Biochemist: The target is a DUF4426 domain-containing protein from a Betaproteobacteria bacterium, with this sequence: MSVRAFLLAALLTLLASAETPSRAHTMNVGQITLKVVDRRVFVALTVHSSIFASANATGIAAQIERNIMVSDGVQTRALSGILVSQDDDAHRHEGGPVLLIVGVALFDRAPDLLELAVTPDFLRRTGPLAAIATRSAGSGQVERRTASITPTRPRQRLLGAKP

The starting minibinder is: MRPRIVIAFVELPDGSVRAEEVPPEDFRPDADGEYRLSARGLVSSTDDPSVYVLYRYDDDPSVFHVERVPVVR

The two are predicted to dock like this:
């Protein structure tokens, strides 16, 4: 099988899954997922534990609260209900143990617009974050957007953005 | 058959949120396909709390599901 035939087959496999949620094969480290459910934005972050040095769960939650903000264009919210969980599947993660960190941003009403902001200092520790934001449209379709969050572009509109 | 990670978010009467990890064996759909969560270990008010469950299956680890879940006493 030629390299071109292999690349074409890989592309066709990707296109065949275009209607499904994005599938990162075994690598979801450096990913931040936001799911909008009514007035709530649920956030899941996967990062290596080493970015927090030796902080305990409380210290990690405090860093997350300080460094990640979600906005609907009117209100800006830090995450509430932050919980730090370990990903037991460590042998599939180059670079060491991985944490799953979750929380929720509560707005007064369902956001029309969604913006994610992460401090540049935190991003220098995590590296770029692959942001994935989703919400269900009224038609039953799922709105899905992705963006890379970097120290030079630490604030990005993810859903409902208008110029 | 069972999600790998299950996290319950409980919204308290004072507007704060508490999250806790739930054993995956305690989070199964019933015969109708509806998920329920036991009140075991959850803080409840005089009103029913709003409980949302975030969960992930091993076969699609990049996708997190979130559902509002009734609490059963």
């Amino acid at each position: 099988m030629s390299v071109r035939a292999f690349l074409l087959a890989a592309l066709l496999t990707l296109l065949a899954s275009a209607e499904t949620p994005s599938r990162a094969h075994t690598m979801n480290v450096g990913q931040i997922t936001l799911k909008v459910v009514d007035r709530r934005v649920f956030v899941a972050l996967t990062v290596h534990s080493s970015i927090f040095a030796s902080a305990n769960a409380t210290g990690i939650a405090a860093q997350i609260e300080r460094n990640i903000m979600v906005s609907d264009g009117v209100q800006t919210r830090a995450l509430s209900g932050i919980l730090v969980s370990q990903d037991d599947d460590a042998h599939r993660h180059e670079g060491g143990p991985v944490l799953l960190i979750v929380g929720v941003a509560l707005f007064d009403r369902a956001p029309d617009l969604l913006e994610l902001a992460v401090t540049p200092d935190f991003l220098r520790r995590t590296g770029p974050l692959a942001a994935i934001a989703t919400r269900s449209a009224g038609s039953g379709q799922v709105e899905r957007r992705t963006a890379s969050i970097t120290p030079t572009r630490p604030r990005q509109r993810l859903l409902g953005a208008k110029p | 058959m069972r999600p790998r990670i299950v996290i319950a978010f409980v919204e308290l009467p004072d507007g704060s949120v508490r999250a806790e990890e739930v054993p995956p064996e305690d989070f199964r759909p019933d015969a109708d396909g509806e998920y329920r969560l036991s009140a075991r270990g959850l803080v409840s008010s005089t009103d029913d709390p709003s409980v949302y469950v975030l969960y992930r299956y091993d076969d699609d680890p990049s996708v997190f599901h979130v559902e509002r879940v009734p609490v059963v006493r």

Structural biologist: All structures and binding changes here are computed predictions, unconfirmed by measurement.

Biochemist: What does the binder mutation S62T do?

Structural biologist: Predicted binding is about the same. In a binder loop, S62 only grazes the target's N28, Q31 and T33. T62 makes a backbone hydrogen bond to Q31, with no evident benefit. The starting design remains the incumbent, the best so far, on which each new mutation is made.

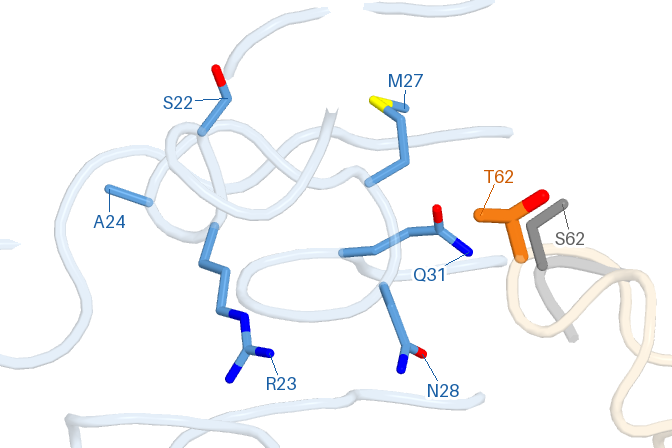
S62T near target M27, N28 and Q31, with the old side chain gray, the new one orange and target residues blue. In every panel, a dashed line is a polar contact in that particular model; the text follows the consensus of the predictions, so the two can differ.

Biochemist: What about Y52I, in the binder's fifth strand?

Structural biologist: It leaves predicted binding much as it was. Tyrosine hydrogen bonds to target R40 and rests against R40 and F42. Isoleucine keeps only the F42 contact, so the bond to R40 appears dispensable.

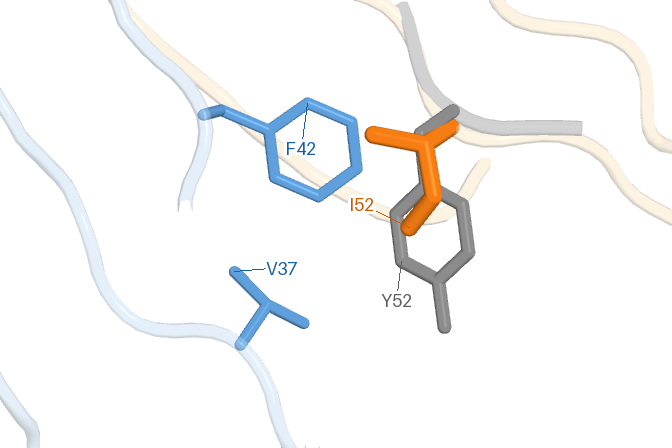
Y52I beside target V37 and F42, with the old binder overlaid on the new pose.

Biochemist: And S62G?

Structural biologist: There is no real change in predicted binding. Glycine still brushes target N28 and Q31, suggesting that the serine side chain contributes little.

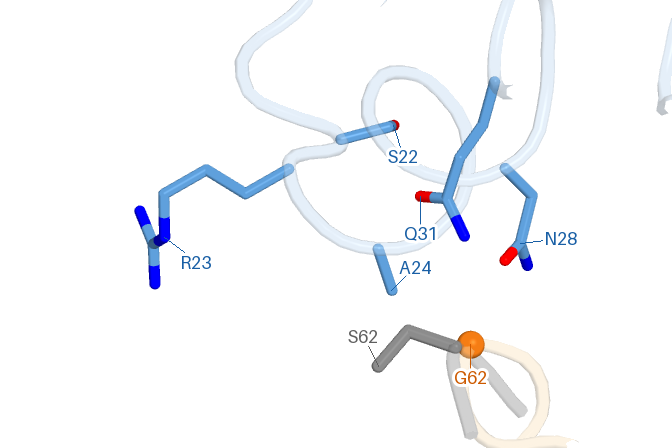
S62G near target N28 and Q31.

Biochemist: How does S62E compare?

Structural biologist: Predicted binding stays level. Despite its length and charge, glutamate only skims target N28 and Q31, much as serine does.

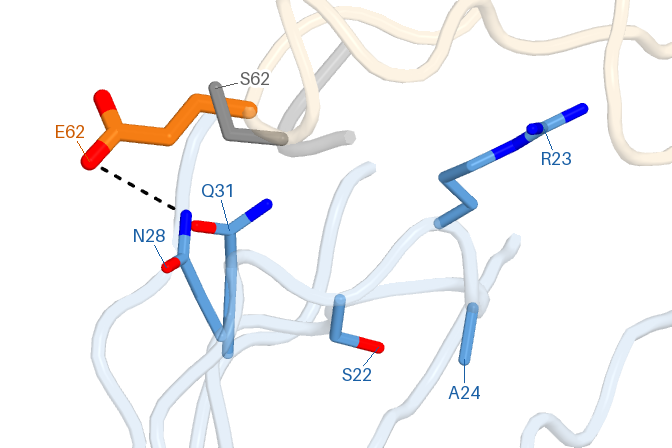
S62E near target N28 and Q31.

Biochemist: What happens with F64S, in the same loop?

Structural biologist: Predicted binding is stronger, and this design becomes the incumbent. Phenylalanine lies against target T33, A44 and L100, whereas serine trades that packing for a hydrogen bond to T33. A small polar residue may suit this spot better than a bulky ring.

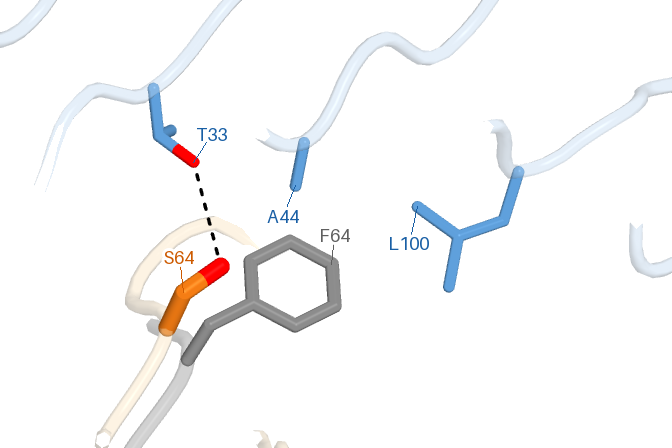
F64S with target T33, A44 and L100.

Biochemist: With S64 in place, what does S62N do?

Structural biologist: Predicted binding is much stronger, so the incumbent now carries both mutations. Where serine made only glancing contact, asparagine hydrogen bonds to the backbone of target T26 and N28 and nestles against M27 and N28. Its amide, both a donor and an acceptor, plausibly fastens the two loops together. The gain comes even though binder S64 loses its bond to target T33.

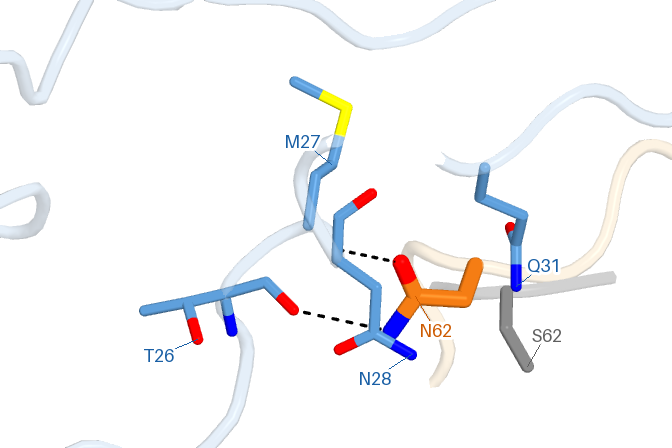
S62N with target T26, M27, N28 and Q31.

Biochemist: How does F9W fare in the first strand?

Structural biologist: Predicted binding is comparable to the incumbent's. Phenylalanine covers target F42, V102, G103 and V104. Tryptophan gives up V104 but reaches G81 and hydrogen bonds to its backbone, so gains and losses may cancel.

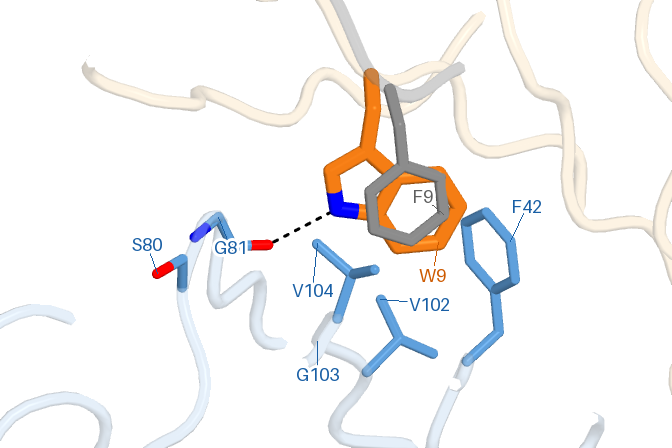
F9W among target F42, G81, V102, G103 and V104.

Biochemist: And I7T, on that same strand?

Structural biologist: That design has weaker predicted binding. Both side chains contact target L83 and V102, but the smaller, more polar threonine is probably a poorer match for these hydrophobic partners. Binder E21 also loses its hydrogen bond to target S85.

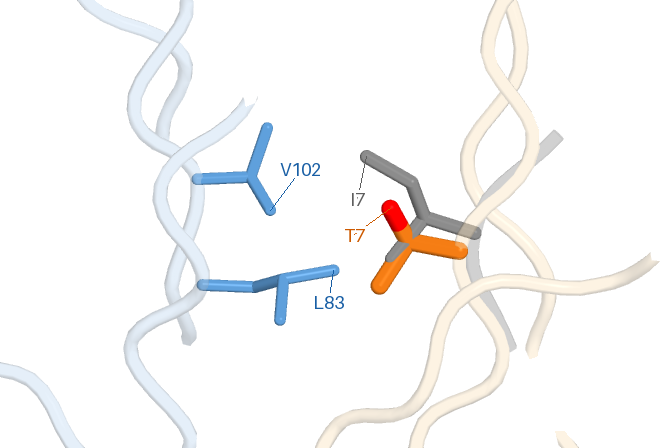
I7T beside target L83 and V102.

Biochemist: What comes of A19R, in the second strand?

Structural biologist: Predicted binding is much weaker. Alanine sits against target G81. Arginine hydrogen bonds to the backbone of G81 and I82 and also contacts L83, but the binder shifts on the target. I infer that the long side chain cannot fit without disturbing the wider interface.

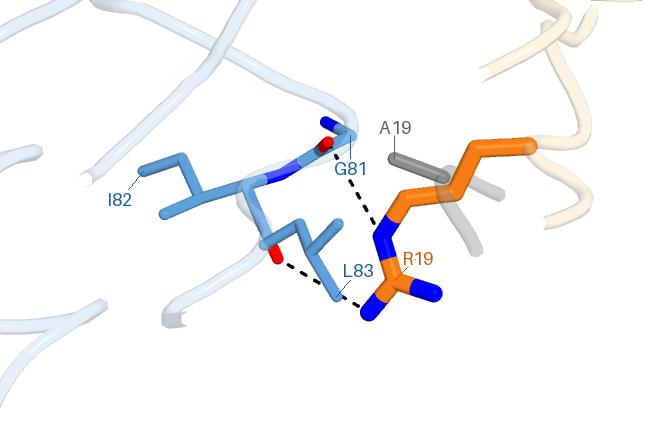
A19R with target G81, I82 and L83.

Biochemist: What does E11Q do, back in the first strand?

Structural biologist: Predicted binding hardly moves. A salt bridge to target R40 becomes a hydrogen bond, so a neutral polar partner seems sufficient.

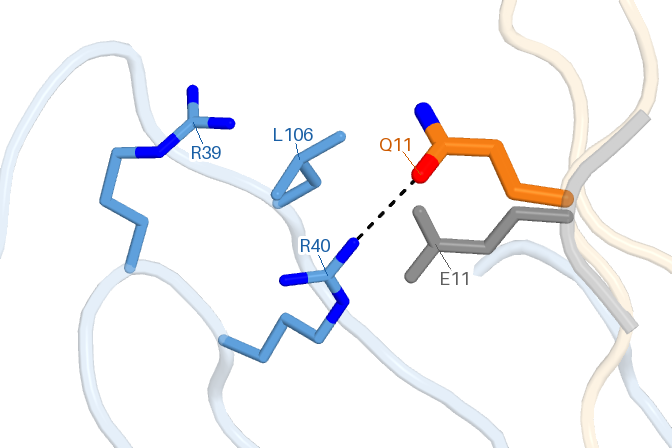
E11Q near target R39, R40 and L106.

Biochemist: And N62E, in the loop?

Structural biologist: It makes predicted binding much weaker. Glutamate still leans on target N28, but loses the M27 contact and the bonds to the T26 and N28 backbone. A carboxylate cannot donate hydrogen bonds as an amide does, which may explain why it cannot stand in for asparagine.

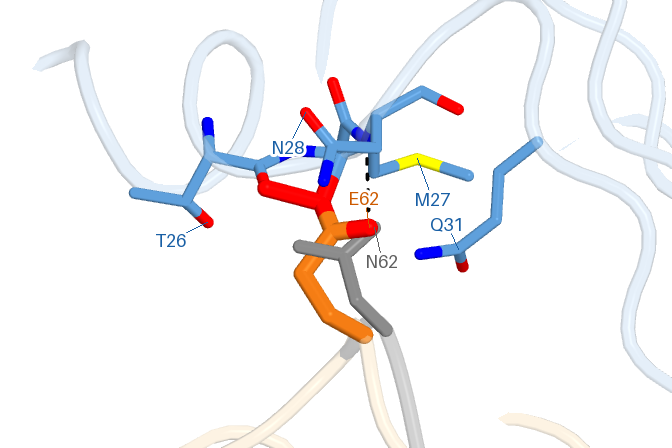
N62E with target T26, M27, N28 and Q31.

Biochemist: What about R56Q, in the fifth strand?

Structural biologist: Predicted binding is essentially unchanged. In the incumbent, arginine only skirts several target residues, including M27, T46 and L100. Glutamine keeps a light touch on L100, and the rest seem to matter little.

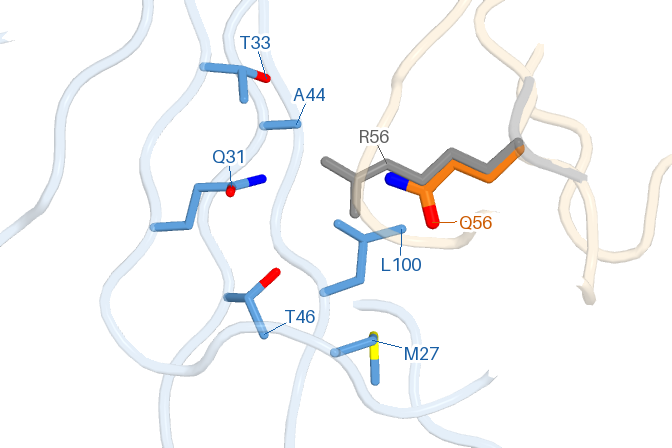
R56Q near target M27, T46 and L100.

Biochemist: How does G15P turn out?

Structural biologist: Predicted binding is much weaker. Either residue, in the binder's second strand, scarcely reaches target L106, and although binder F9 loses contact with target V104, the contacts don't explain so large an effect. Proline may forbid a backbone shape that glycine allows.

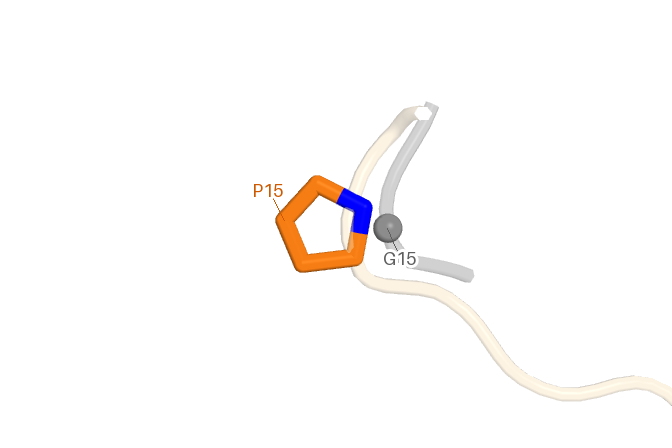
G15P, with no target residue close enough to be drawn.

Biochemist: And E21A, further along that strand?

Structural biologist: Predicted binding holds steady. The hydrogen bond to target S85 disappears and alanine merely grazes L83, so that bond looks optional.

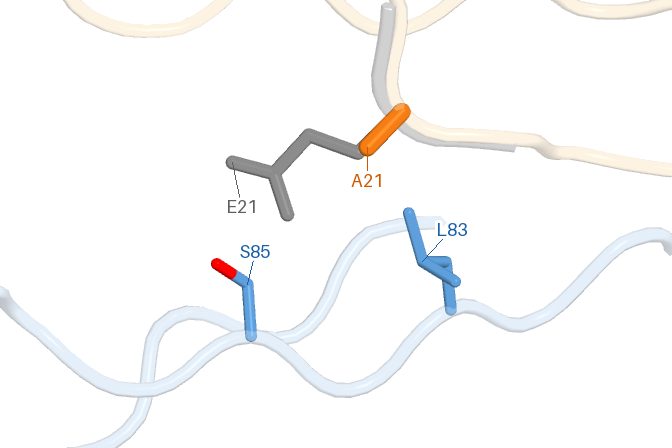
E21A near target L83 and S85.

Biochemist: What does the loop mutation D58Y do?

Structural biologist: The design is on a par with the incumbent in predicted binding. Aspartate's backbone hydrogen bond to target H25 gives way to a bond from tyrosine to target D89. Binder R4 picks up a bond to the H25 backbone, perhaps compensating.

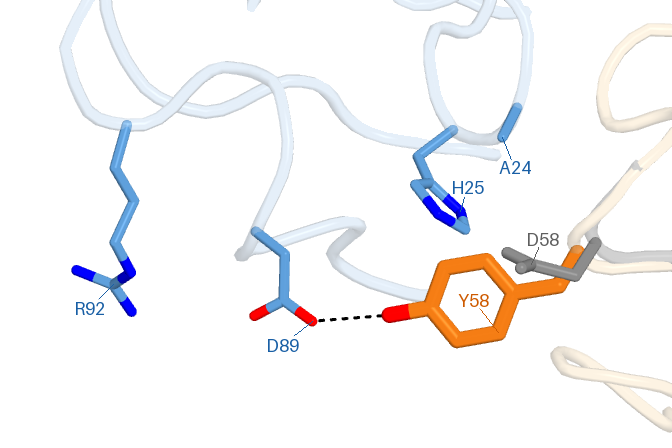
D58Y with target A24, H25, D89 and R92.

Biochemist: What about V17L, in the second strand?

Structural biologist: Predicted binding is weaker. Valine fits against target S80, G81 and V104, while leucine keeps V104 but exchanges the other two for R40 and F42. The shorter, branched valine seems better shaped for the target loop at S80 and G81.

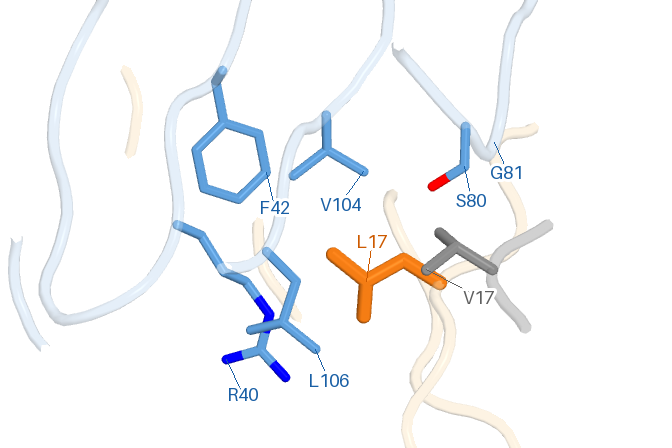
V17L among target R40, F42, S80, G81 and V104.

Biochemist: And R4D, in the first strand?

Structural biologist: Much weaker binding is predicted. Arginine forms a salt bridge with target D87, whereas aspartate finds no lasting contact and may be repelled. Binder R56 pairs with D87 instead, but that does not make up the loss.

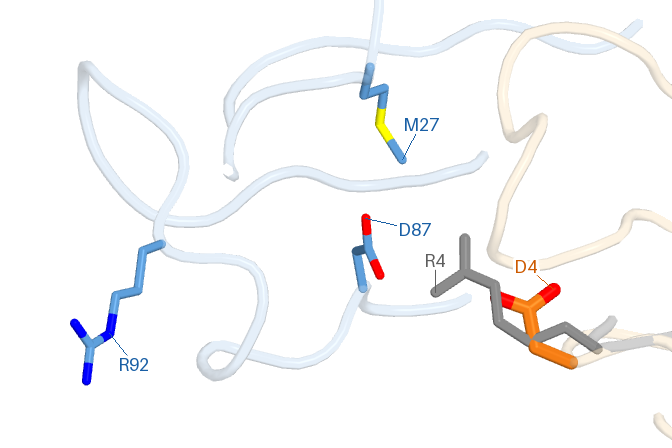
R4D near target M27, D87 and R92.

Biochemist: How does R56E compare with the incumbent?

Structural biologist: Its predicted binding is weaker. Like glutamine, glutamate retains only a faint contact with target L100, so the negative charge is a likelier cause than the absence of arginine. Binder P61 and N62 also lose their contacts with target T26.

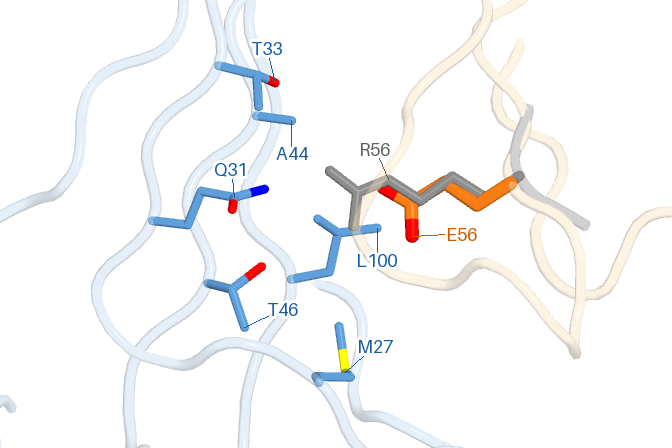
R56E near target M27, T46 and L100.

Biochemist: What does L54Y do, in the fifth strand?

Structural biologist: Predicted binding is about the same. Tyrosine preserves leucine's contact with target V102 and adds A44, so there seems to be room for a ring but no clear reward.

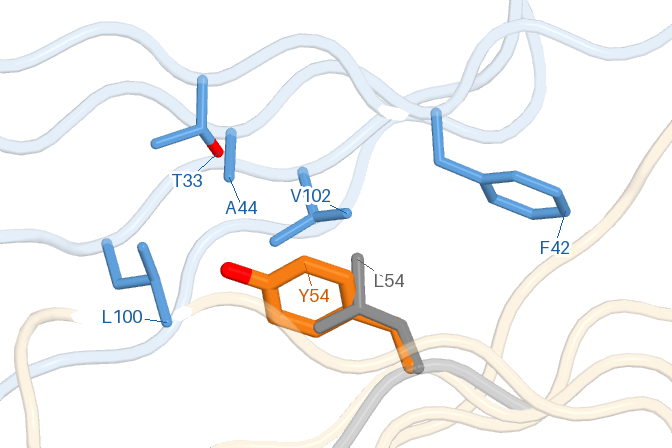
L54Y among target F42, A44, L100 and V102.

Biochemist: Which design is best overall?

Structural biologist: The incumbent carrying just F64S and S62N, with much stronger predicted binding than the start and a confidently modelled interface. Its sequence is: MRPRIVIAFVELPDGSVRAEEVPPEDFRPDADGEYRLSARGLVSSTDDPSVYVLYRYDDDPNVSHVERVPVVR

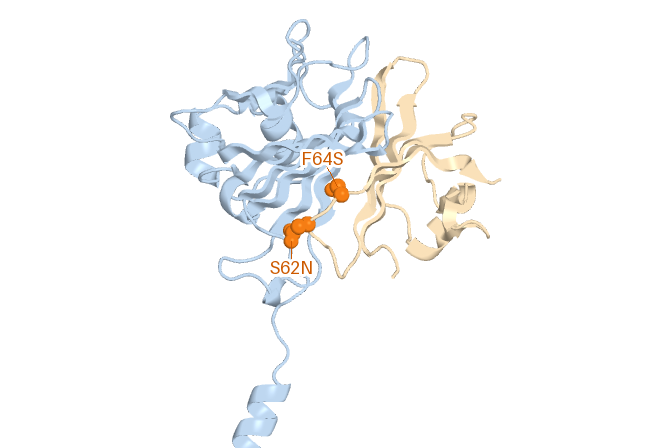
The whole final complex, with the target pale blue, the binder pale orange and the side chains of F64S and S62N as orange spheres.

Biochemist: So what does this target want from a binder?

Structural biologist: The predictions favor hydrophobic cover for the target's strands around F42, L83, V102 and V104. On the binder, that means isoleucine over threonine at 7, an aromatic ring at 9 and valine over leucine at 17, while 52 and 54 accept aliphatic or aromatic side chains. Binder I5 and V66 also pack against the sheet, though neither is varied.

Around that patch, they favor asparagine at binder position 62 to bond with the backbone of target T26 and N28, serine over phenylalanine at 64, and arginine at 4 opposite target D87. The binder's charges at 11, 21 and 58 each appear replaceable. The changes to avoid, all with weaker predicted binding, are acidic residues in place of binder R4, R56 or N62, proline at 15, and a side chain as bulky as arginine at 19.